Scientist: The target is a DUF5071 domain-containing protein from the Telluria group.

Target sequence: MPNSTKLTDKSDTRAAEAIVAAGGAAAPELLEWVQDINWPVAKILAPFLASAGSNVVPEIRQIFASNDDTWKWSVVVGVVAKSSELIALLRPELERIVHAPTVGERSEGLEQFVAKLLESA

Starting nanobody, numbered sequentially: QVQLVESGGGLVRPGGSLRLSCAASGSTSSILIMGWYRQAPGKQRELVARITSRGYTRYADSVKGRFTISRDNAKNAVYLQMNSLKPEDTAVYYCNAYSFSGDPAEYWGQGTQVTVSS

Predicted complex (target, then binder):
Amino acid sequence: MPNSTKLTDKSDTRAAEAIVAAGGAAAPELLEWVQDINWPVAKILAPFLASAGSNVVPEIRQIFASNDDTWKWSVVVGVVAKSSELIALLRPELERIVHAPTVGERSEGLEQFVAKLLESA
Amino acid sequence: QVQLVESGGGLVRPGGSLRLSCAASGSTSSILIMGWYRQAPGKQRELVARITSRGYTRYADSVKGRFTISRDNAKNAVYLQMNSLKPEDTAVYYCNAYSFSGDPAEYWGQGTQVTVSS
């Protein structure tokens, strides 16, 4: 039987809840489970990742550099937007999305959302 | 503070068409993105289409070329024209909106049933 504290399925909310309940710093690898904010596990893990501070910044930068616009959207709305620390640490990347969005970022709504996020920050 | 109400669902035969409507009311001036998700029995809710206030669109691969999303900013409404419907399109369709008025907020409608069956 797989270990119940290890995620193997995007709908295994019990495992996601156990990870959060165990506490400590959220592992950046958990960001792979926030590829779509509408996944059941993503809704549970995103606030936990938002509390991780600088620990998750390198992985988020890699996501922002990718072509996976759904993942970018999920991380912005679920993780980054929930943390003033992450907004500050990722400000250069957020500014790039506003000033030089890719076609996919524009179609996903990232440009407009991030512009509002930075106005309020 | 935003309420979303869907309409236009129903029963249609394969190959048929339906047009879904979603009207937003309340604090609508801060709505940035509207869209449609669907959930079939026993499945996860999935994106169907989304549209920004500037008119940029995104579609699920499974509906490209068959479905068209449109938006009327003056009426705060979003529409989904569904053509060439298939049994696998059977689901409850939910209207969705993201707003930003200080804090980001997400809103969902109650859903409207679409059934494609002979």

All structures and outcomes here are computed, not measured.

The first design is R58Q+F100L+G102F. The binder's R58, in CDR2, hydrogen-bonds to target T70 and forms a salt bridge with E108. In CDR3, F100 rests against target F113, K116 and L117, while G102 has no stable partner. Is this predicted to strengthen or weaken binding?

Colleague: Predicted to weaken it greatly, with no reliable placement on the target. Losing both a charge pair and an aromatic ring may be responsible, but the mutations can't be separated.

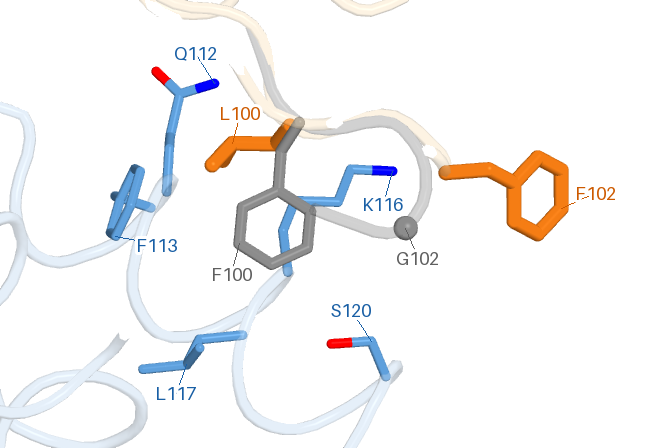
F100L and G102F overlaid on the earlier pose near target F113, K116 and L117, with old side chains gray, new ones orange and target residues blue. Each close-up shows one of several predicted models, with close polar atoms joined by dashes; only those that persist from model to model count as bonds in the text.

Scientist: Back on the starting design, R50 in CDR2 lies against target W73 and hydrogen-bonds to the E108 backbone. Verdict on R50K?

Colleague: Beneficial in the model, so this becomes the incumbent. Lysine gives up W73 but keeps the backbone bond and adds a salt bridge to E108. That pairing may suit these particular surroundings.

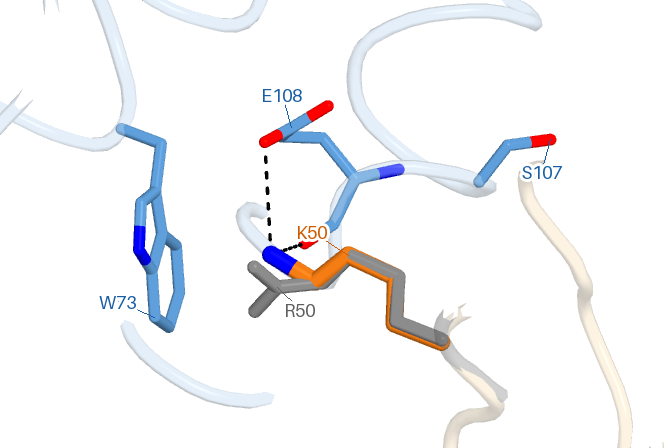
R50K beside target W73, S107 and E108.

Scientist: The binder's R54, in CDR2, pairs with target E111 and contacts Q112. G102 grazes target S120, and E106 in CDR3 grazes N38. What happens with R54H+G102Q+E106Q?

Colleague: Binding probably deteriorates sharply. H54 keeps Q112 but loses the salt bridge, Q102 finds no lasting partner, and Q106 hydrogen-bonds to N38. Binder P104 also leaves target F113. No single cause stands out.

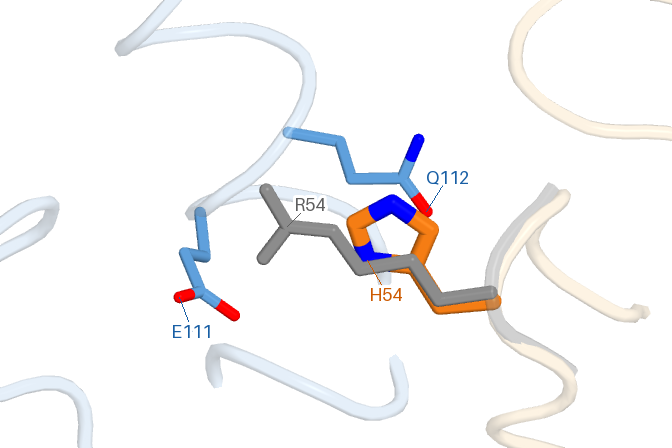
R54H beside target E111 and Q112.

Scientist: Next is R54Q+Y56W+P104W. R54 has that E111 salt bridge, Y56 in CDR2 leans on target R106, and P104 in CDR3 on F113. Stronger or weaker?

Colleague: Predicted to be stronger, and all three enter the incumbent. Q54 only brushes target E111 and Q112, so the salt bridge is dispensable here. W56 stays on R106, while W104 lies against F113 and K116 and hydrogen-bonds to the F113 backbone. The larger rings plausibly bury more surface.

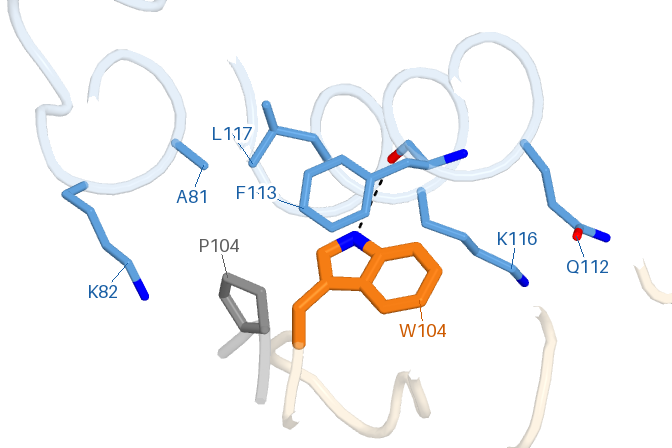
P104W beside target F113, K116 and neighboring residues.

Scientist: The binder's K50 holds target E108 by a salt bridge and a backbone hydrogen bond. Verdict on K50R?

Colleague: Strongly detrimental, by the prediction. Arginine keeps both interactions and adds contact with target W73, though binder W104 loses its hydrogen bond to F113. The contacts don't readily explain so large a drop.

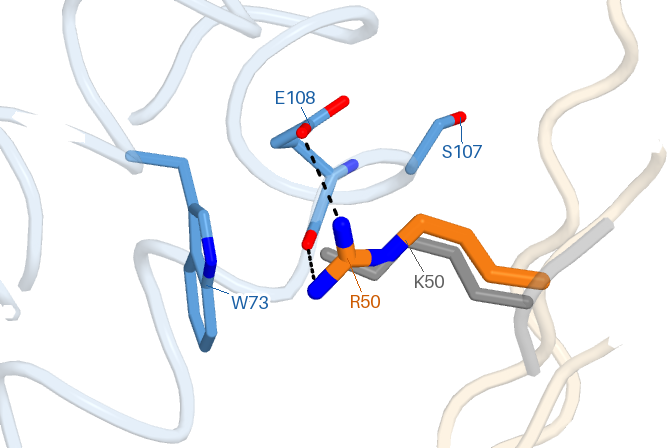
K50R beside target W73, S107 and E108.

Scientist: The binder's T52, in CDR2, skims target R106, G109 and Q112. Y98 in CDR3 sits on W73 and F113, and F100 on K116. What happens with T52H+Y98V+F100Y?

Colleague: Binding probably falls off badly, and no dependable pose emerges. Histidine might crowd position 52, or valine might cover W73 poorly, but neither is tested alone.

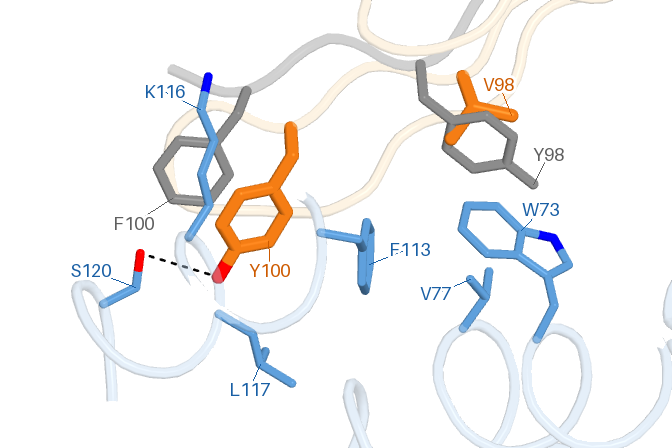
F100Y and Y98V near target W73, F113 and K116.

Scientist: Now T52S+G102D+W104M. T52 and G102 touch the target only lightly, while W104 lies on its F113 and K116, with a hydrogen bond to the F113 backbone. Is binding predicted to strengthen or weaken?

Colleague: To weaken considerably. S52 grazes target Q112, D102 has no stable contact, and M104 settles against A81, K82 and F113. Methionine lacks tryptophan's broad ring and hydrogen-bond donor, which may contribute.

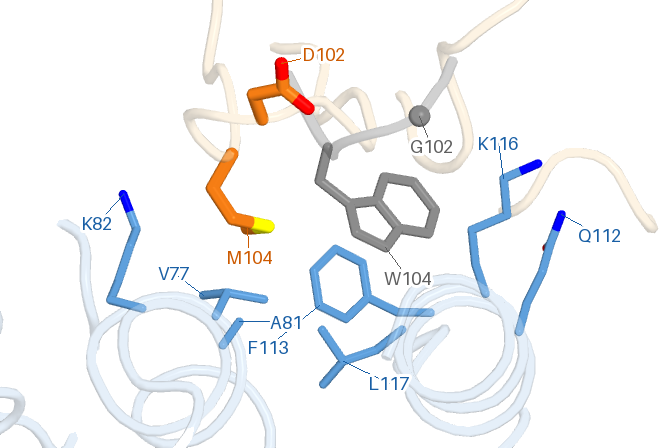
W104M and G102D near target A81, K82, F113 and K116.

Scientist: The binder's K50 and R58 both form salt bridges with target E108, and Y98 covers W73 and F113. Verdict on K50P+R58G+Y98I?

Colleague: Predicted to be highly detrimental, without a credible docked arrangement. Both positive partners of E108 disappear, and proline and glycine could also disturb the nanobody's strands.

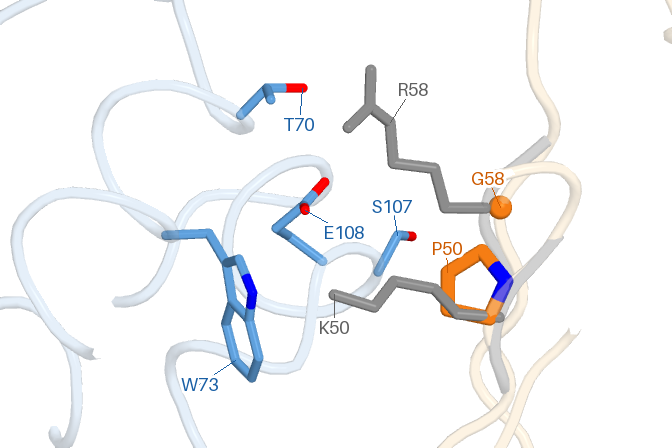
K50P and R58G overlaid on the earlier pose near target T70, W73 and E108.

Scientist: The binder's I33, in CDR1, contacts target W73 and G109. T57 in CDR2 hydrogen-bonds through its backbone to S107, and G102 grazes S120. What happens with I33F+T57I+G102Y?

Colleague: Binding probably suffers heavily. F33 keeps the same partners, I57 loses the hydrogen bond, and Y102 gains nothing lasting. Binder W104 also loses K116 and its bond to F113, so the added bulk may disturb the fit.

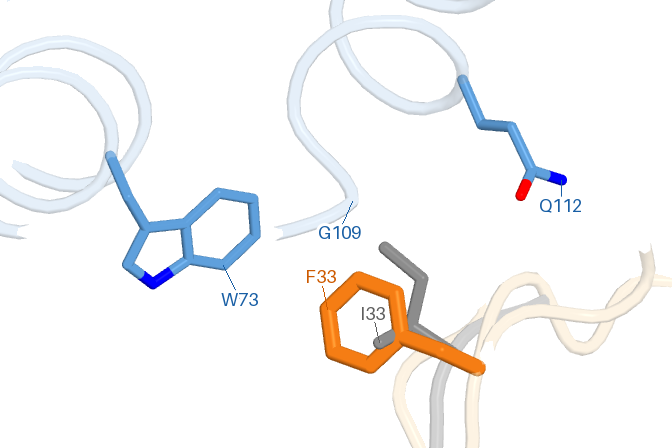
I33F beside target W73, G109 and Q112.

Scientist: The binder's L32, in CDR1, rests on target Q112 and K116. Is L32I predicted to strengthen or weaken binding?

Colleague: Predicted to weaken it. Isoleucine keeps both partners and adds F113, but binder W104 loses its hydrogen bond there. Branching closer to the backbone may nudge neighboring side chains.

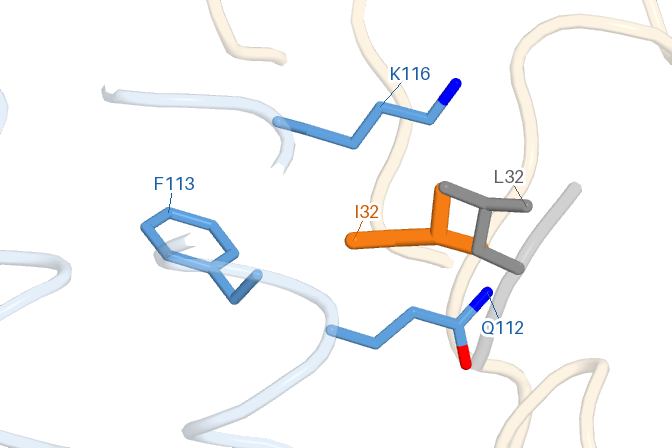
L32I beside target Q112, F113 and K116.

Scientist: The incumbent still has K50 paired with target E108, Y98 on W73 and F113, and F100 on K116. Verdict on K50R+Y98N+F100Y?

Colleague: Beneficial as modelled, making this the incumbent. R50 holds target E108, N98 keeps W73, and Y100 spans F113, K116 and L117 while hydrogen-bonding to S120. Binder W104 trades K116 and its F113 hydrogen bond for contact with I37. K50R alone was unfavorable, so its effect seems to depend on its neighbors; perhaps the smaller residue at 98 makes room.

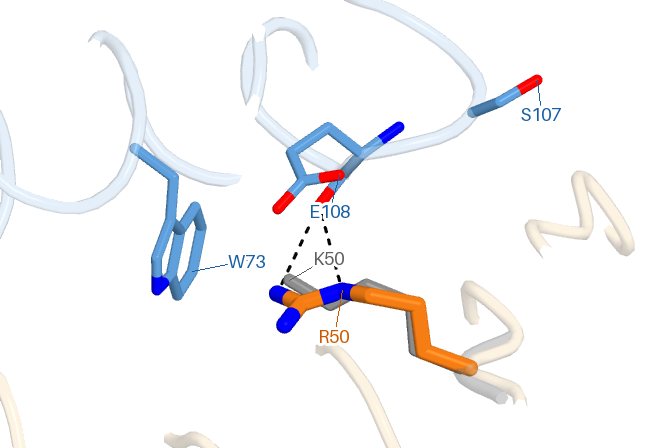
K50R beside target W73, S107 and E108.

Scientist: The binder's W56 leans on target R106, R58 engages T70, S107 and E108, and N98 touches W73. What happens with W56D+R58H+N98R?

Colleague: Binding probably deteriorates markedly. D56 forms a salt bridge with target R106 and R98 with E108, but H58 only brushes S107, the pose moves, and binder I33 leaves W73. The new charge pairs apparently can't replace the previous fit.

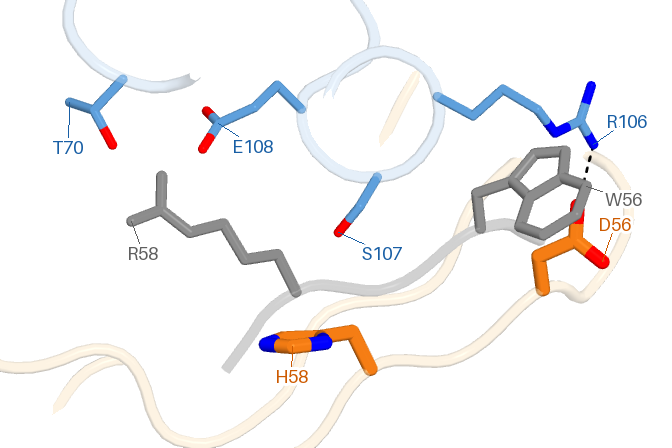
R58H and W56D near target T70, R106, S107 and E108.

Scientist: The binder's L32 sits against target Q112, F113 and K116, S53 in CDR2 hydrogen-bonds to Q112, and E106 pairs with K43. Is L32D+S53Y+E106S expected to help or hurt binding?

Colleague: Expected to hurt it severely, with no trustworthy pose. A carboxylate beside F113, a bulky ring at 53 and a lost salt bridge could each contribute.

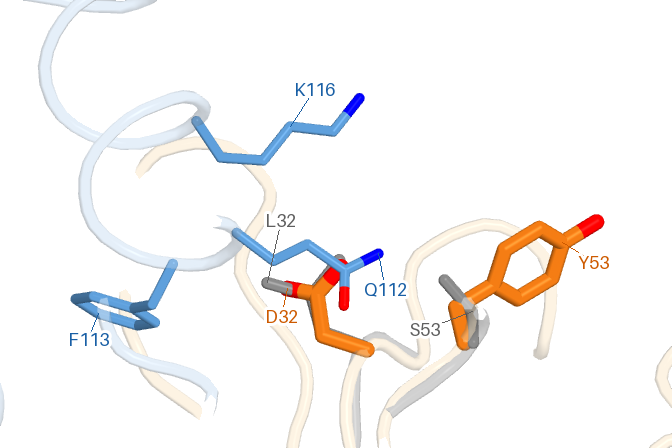
L32D and S53Y overlaid on the earlier pose near target Q112, F113 and K116.

Scientist: The binder's R50 grips target E108, T52 skims the stretch from R106 to Q112, and N98 touches W73. Verdict on R50V+T52L+N98G?

Colleague: Very detrimental in the prediction. The binder repositions, with V50 just reaching target W73, L52 against Q112 and F113, and G98 lacking a stable partner. Valine cannot pair with E108, which may release an anchor.

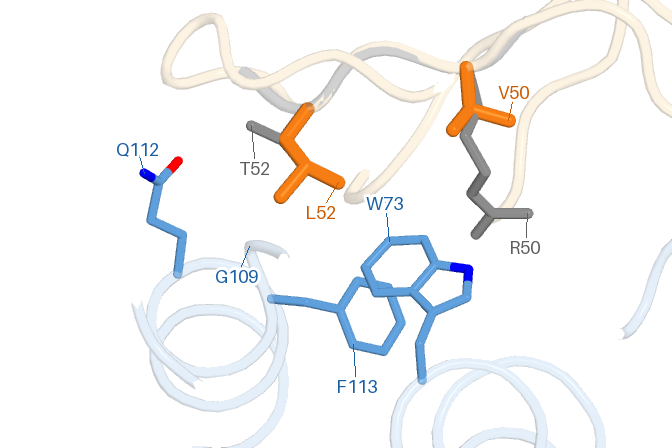
T52L and R50V near target W73, Q112 and F113, with the old binder overlaid on the new pose.

Scientist: What happens with T52H+T57E+R58N? T52 makes only glancing contacts, T57's backbone bonds to target S107, and R58 engages T70, S107 and E108.

Colleague: Binding probably drops steeply, and the model can't place the binder with confidence. Removing a positive charge and adding a negative one near target E108 is a plausible cause, as is crowding at 52.

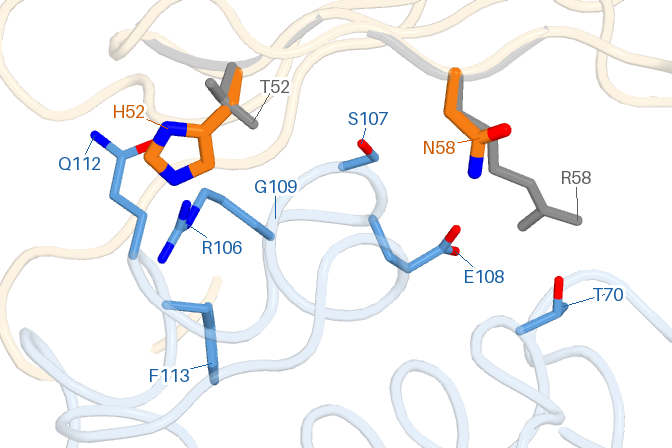
T52H and R58N overlaid on the earlier pose near target T70, S107, E108 and Q112.

Scientist: The binder's Y100 covers target F113, K116 and L117 and hydrogen-bonds to S120. Is Y100D predicted to strengthen or weaken binding?

Colleague: Predicted to weaken it greatly. Aspartate retains only K116, and binder R50 loses its salt bridge to E108. Despite the nearby lysine, this patch seems to favor a broad ring over a short acid.

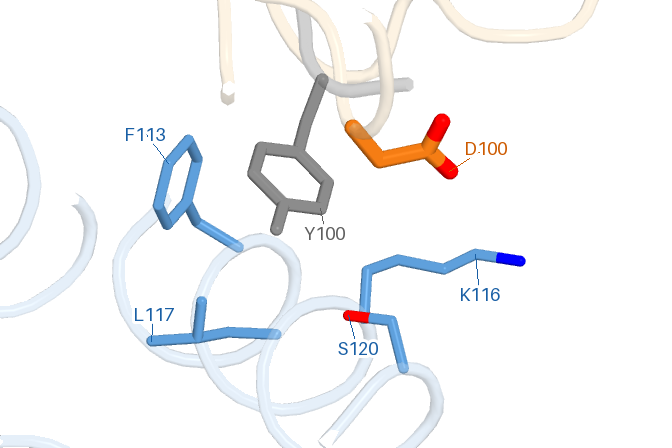
Y100D beside target F113, K116, L117 and S120.

Scientist: The binder's R50 holds target E108, Y100 lies along the helix from F113 to S120, and W104 contacts I37, V77 and F113. Verdict on R50N+Y100T+W104V?

Colleague: Strongly detrimental as computed, with no convincing complex. Shrinking both aromatics while removing a charge probably strips away too much of the interface.

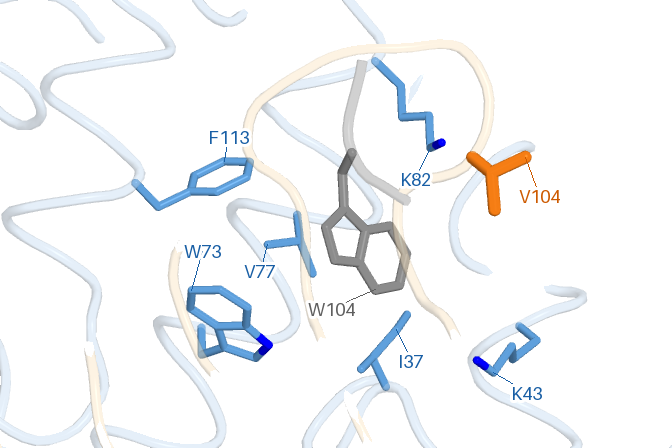
W104V overlaid on the earlier pose near target I37, V77 and F113.

Scientist: The binder's N98 rests against target W73. What happens with N98G alone?

Colleague: Binding probably deteriorates a great deal. Glycine makes no lasting contact, binder W104 moves from target I37 toward W73, and binder E106 loses its salt bridge to K43. A gap beside W73 or a floppier CDR3 could explain it.

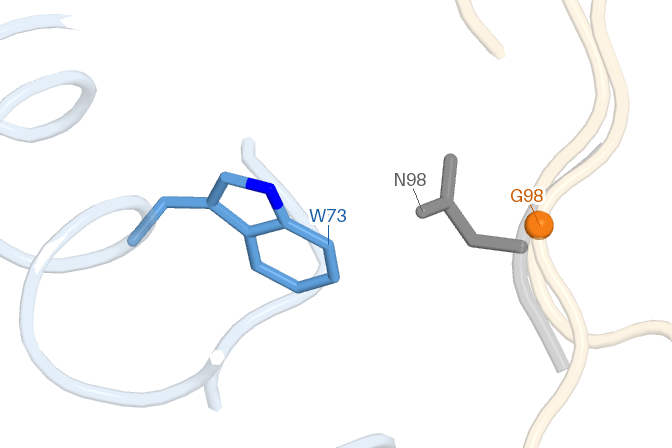
N98G beside target W73.

Scientist: The binder's R58 hydrogen-bonds to target T70, touches S107 and forms a salt bridge with E108. Is R58N alone predicted to strengthen or weaken binding?

Colleague: Predicted to weaken it. Asparagine keeps S107 and hydrogen-bonds to E108, but loses T70 and the salt bridge. Arginine's reach and charge both seem useful.

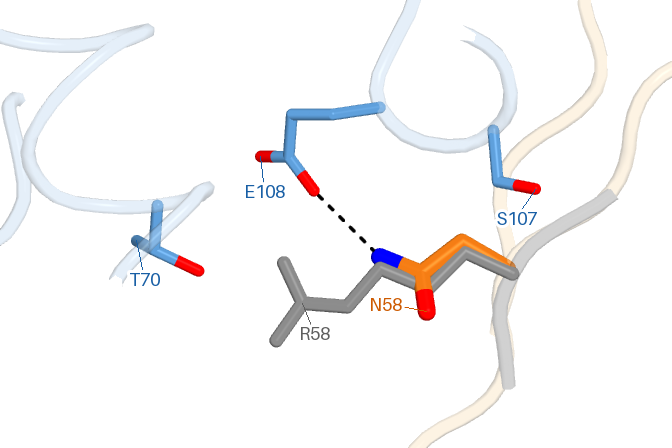
R58N beside target T70, S107 and E108.

Scientist: Which design comes out best overall?

Colleague: The incumbent established by K50R+Y98N+F100Y, predicted to bind far better than the start and with a confidently modelled interface. Position 50 is arginine again, leaving a net change of R54Q+Y56W+Y98N+F100Y+P104W.

Final sequence: QVQLVESGGGLVRPGGSLRLSCAASGSTSSILIMGWYRQAPGKQRELVARITSQGWTRYADSVKGRFTISRDNAKNAVYLQMNSLKPEDTAVYYCNANSYSGDWAEYWGQGTQVTVSS

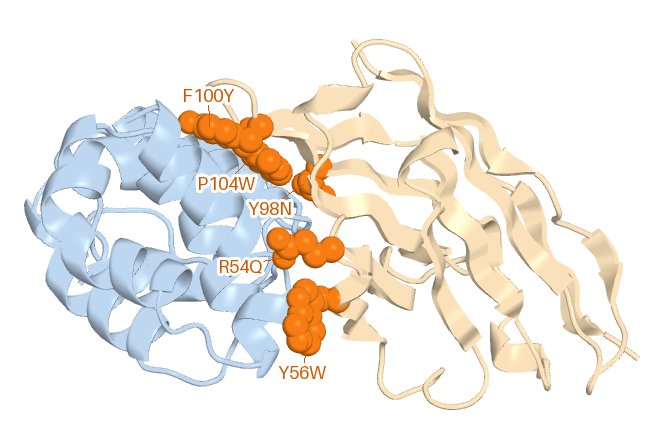
The final complex, with the target pale blue, the binder pale orange and side chains that differ from the start as orange spheres.

Scientist: What does this target want from a binder?

Colleague: The predictions favor positive side chains around target E108: arginine at binder position 58, and lysine or arginine at 50, depending on its neighbors. They also favor broad aromatics around target F113, with Y100 reaching L117 and S120 and W104 reaching I37 and V77, though these gains came in combinations.

Binder L32 supports the F113 patch, I33 and N98 meet target W73, and W56 covers R106. Polar contacts complete the site, with binder S53 bonding to target Q112, T57 to S107 and E106 to K43.

The predictions disfavor aspartate at binder position 100, glycine at 98, isoleucine at 32 and asparagine at 58, each tested alone. Designs that enlarge T52 or replace G102 also fare poorly, but always carry other mutations. Extra contacts or salt bridges appear to be worth little when they disturb the fit around target E108, W73 and F113.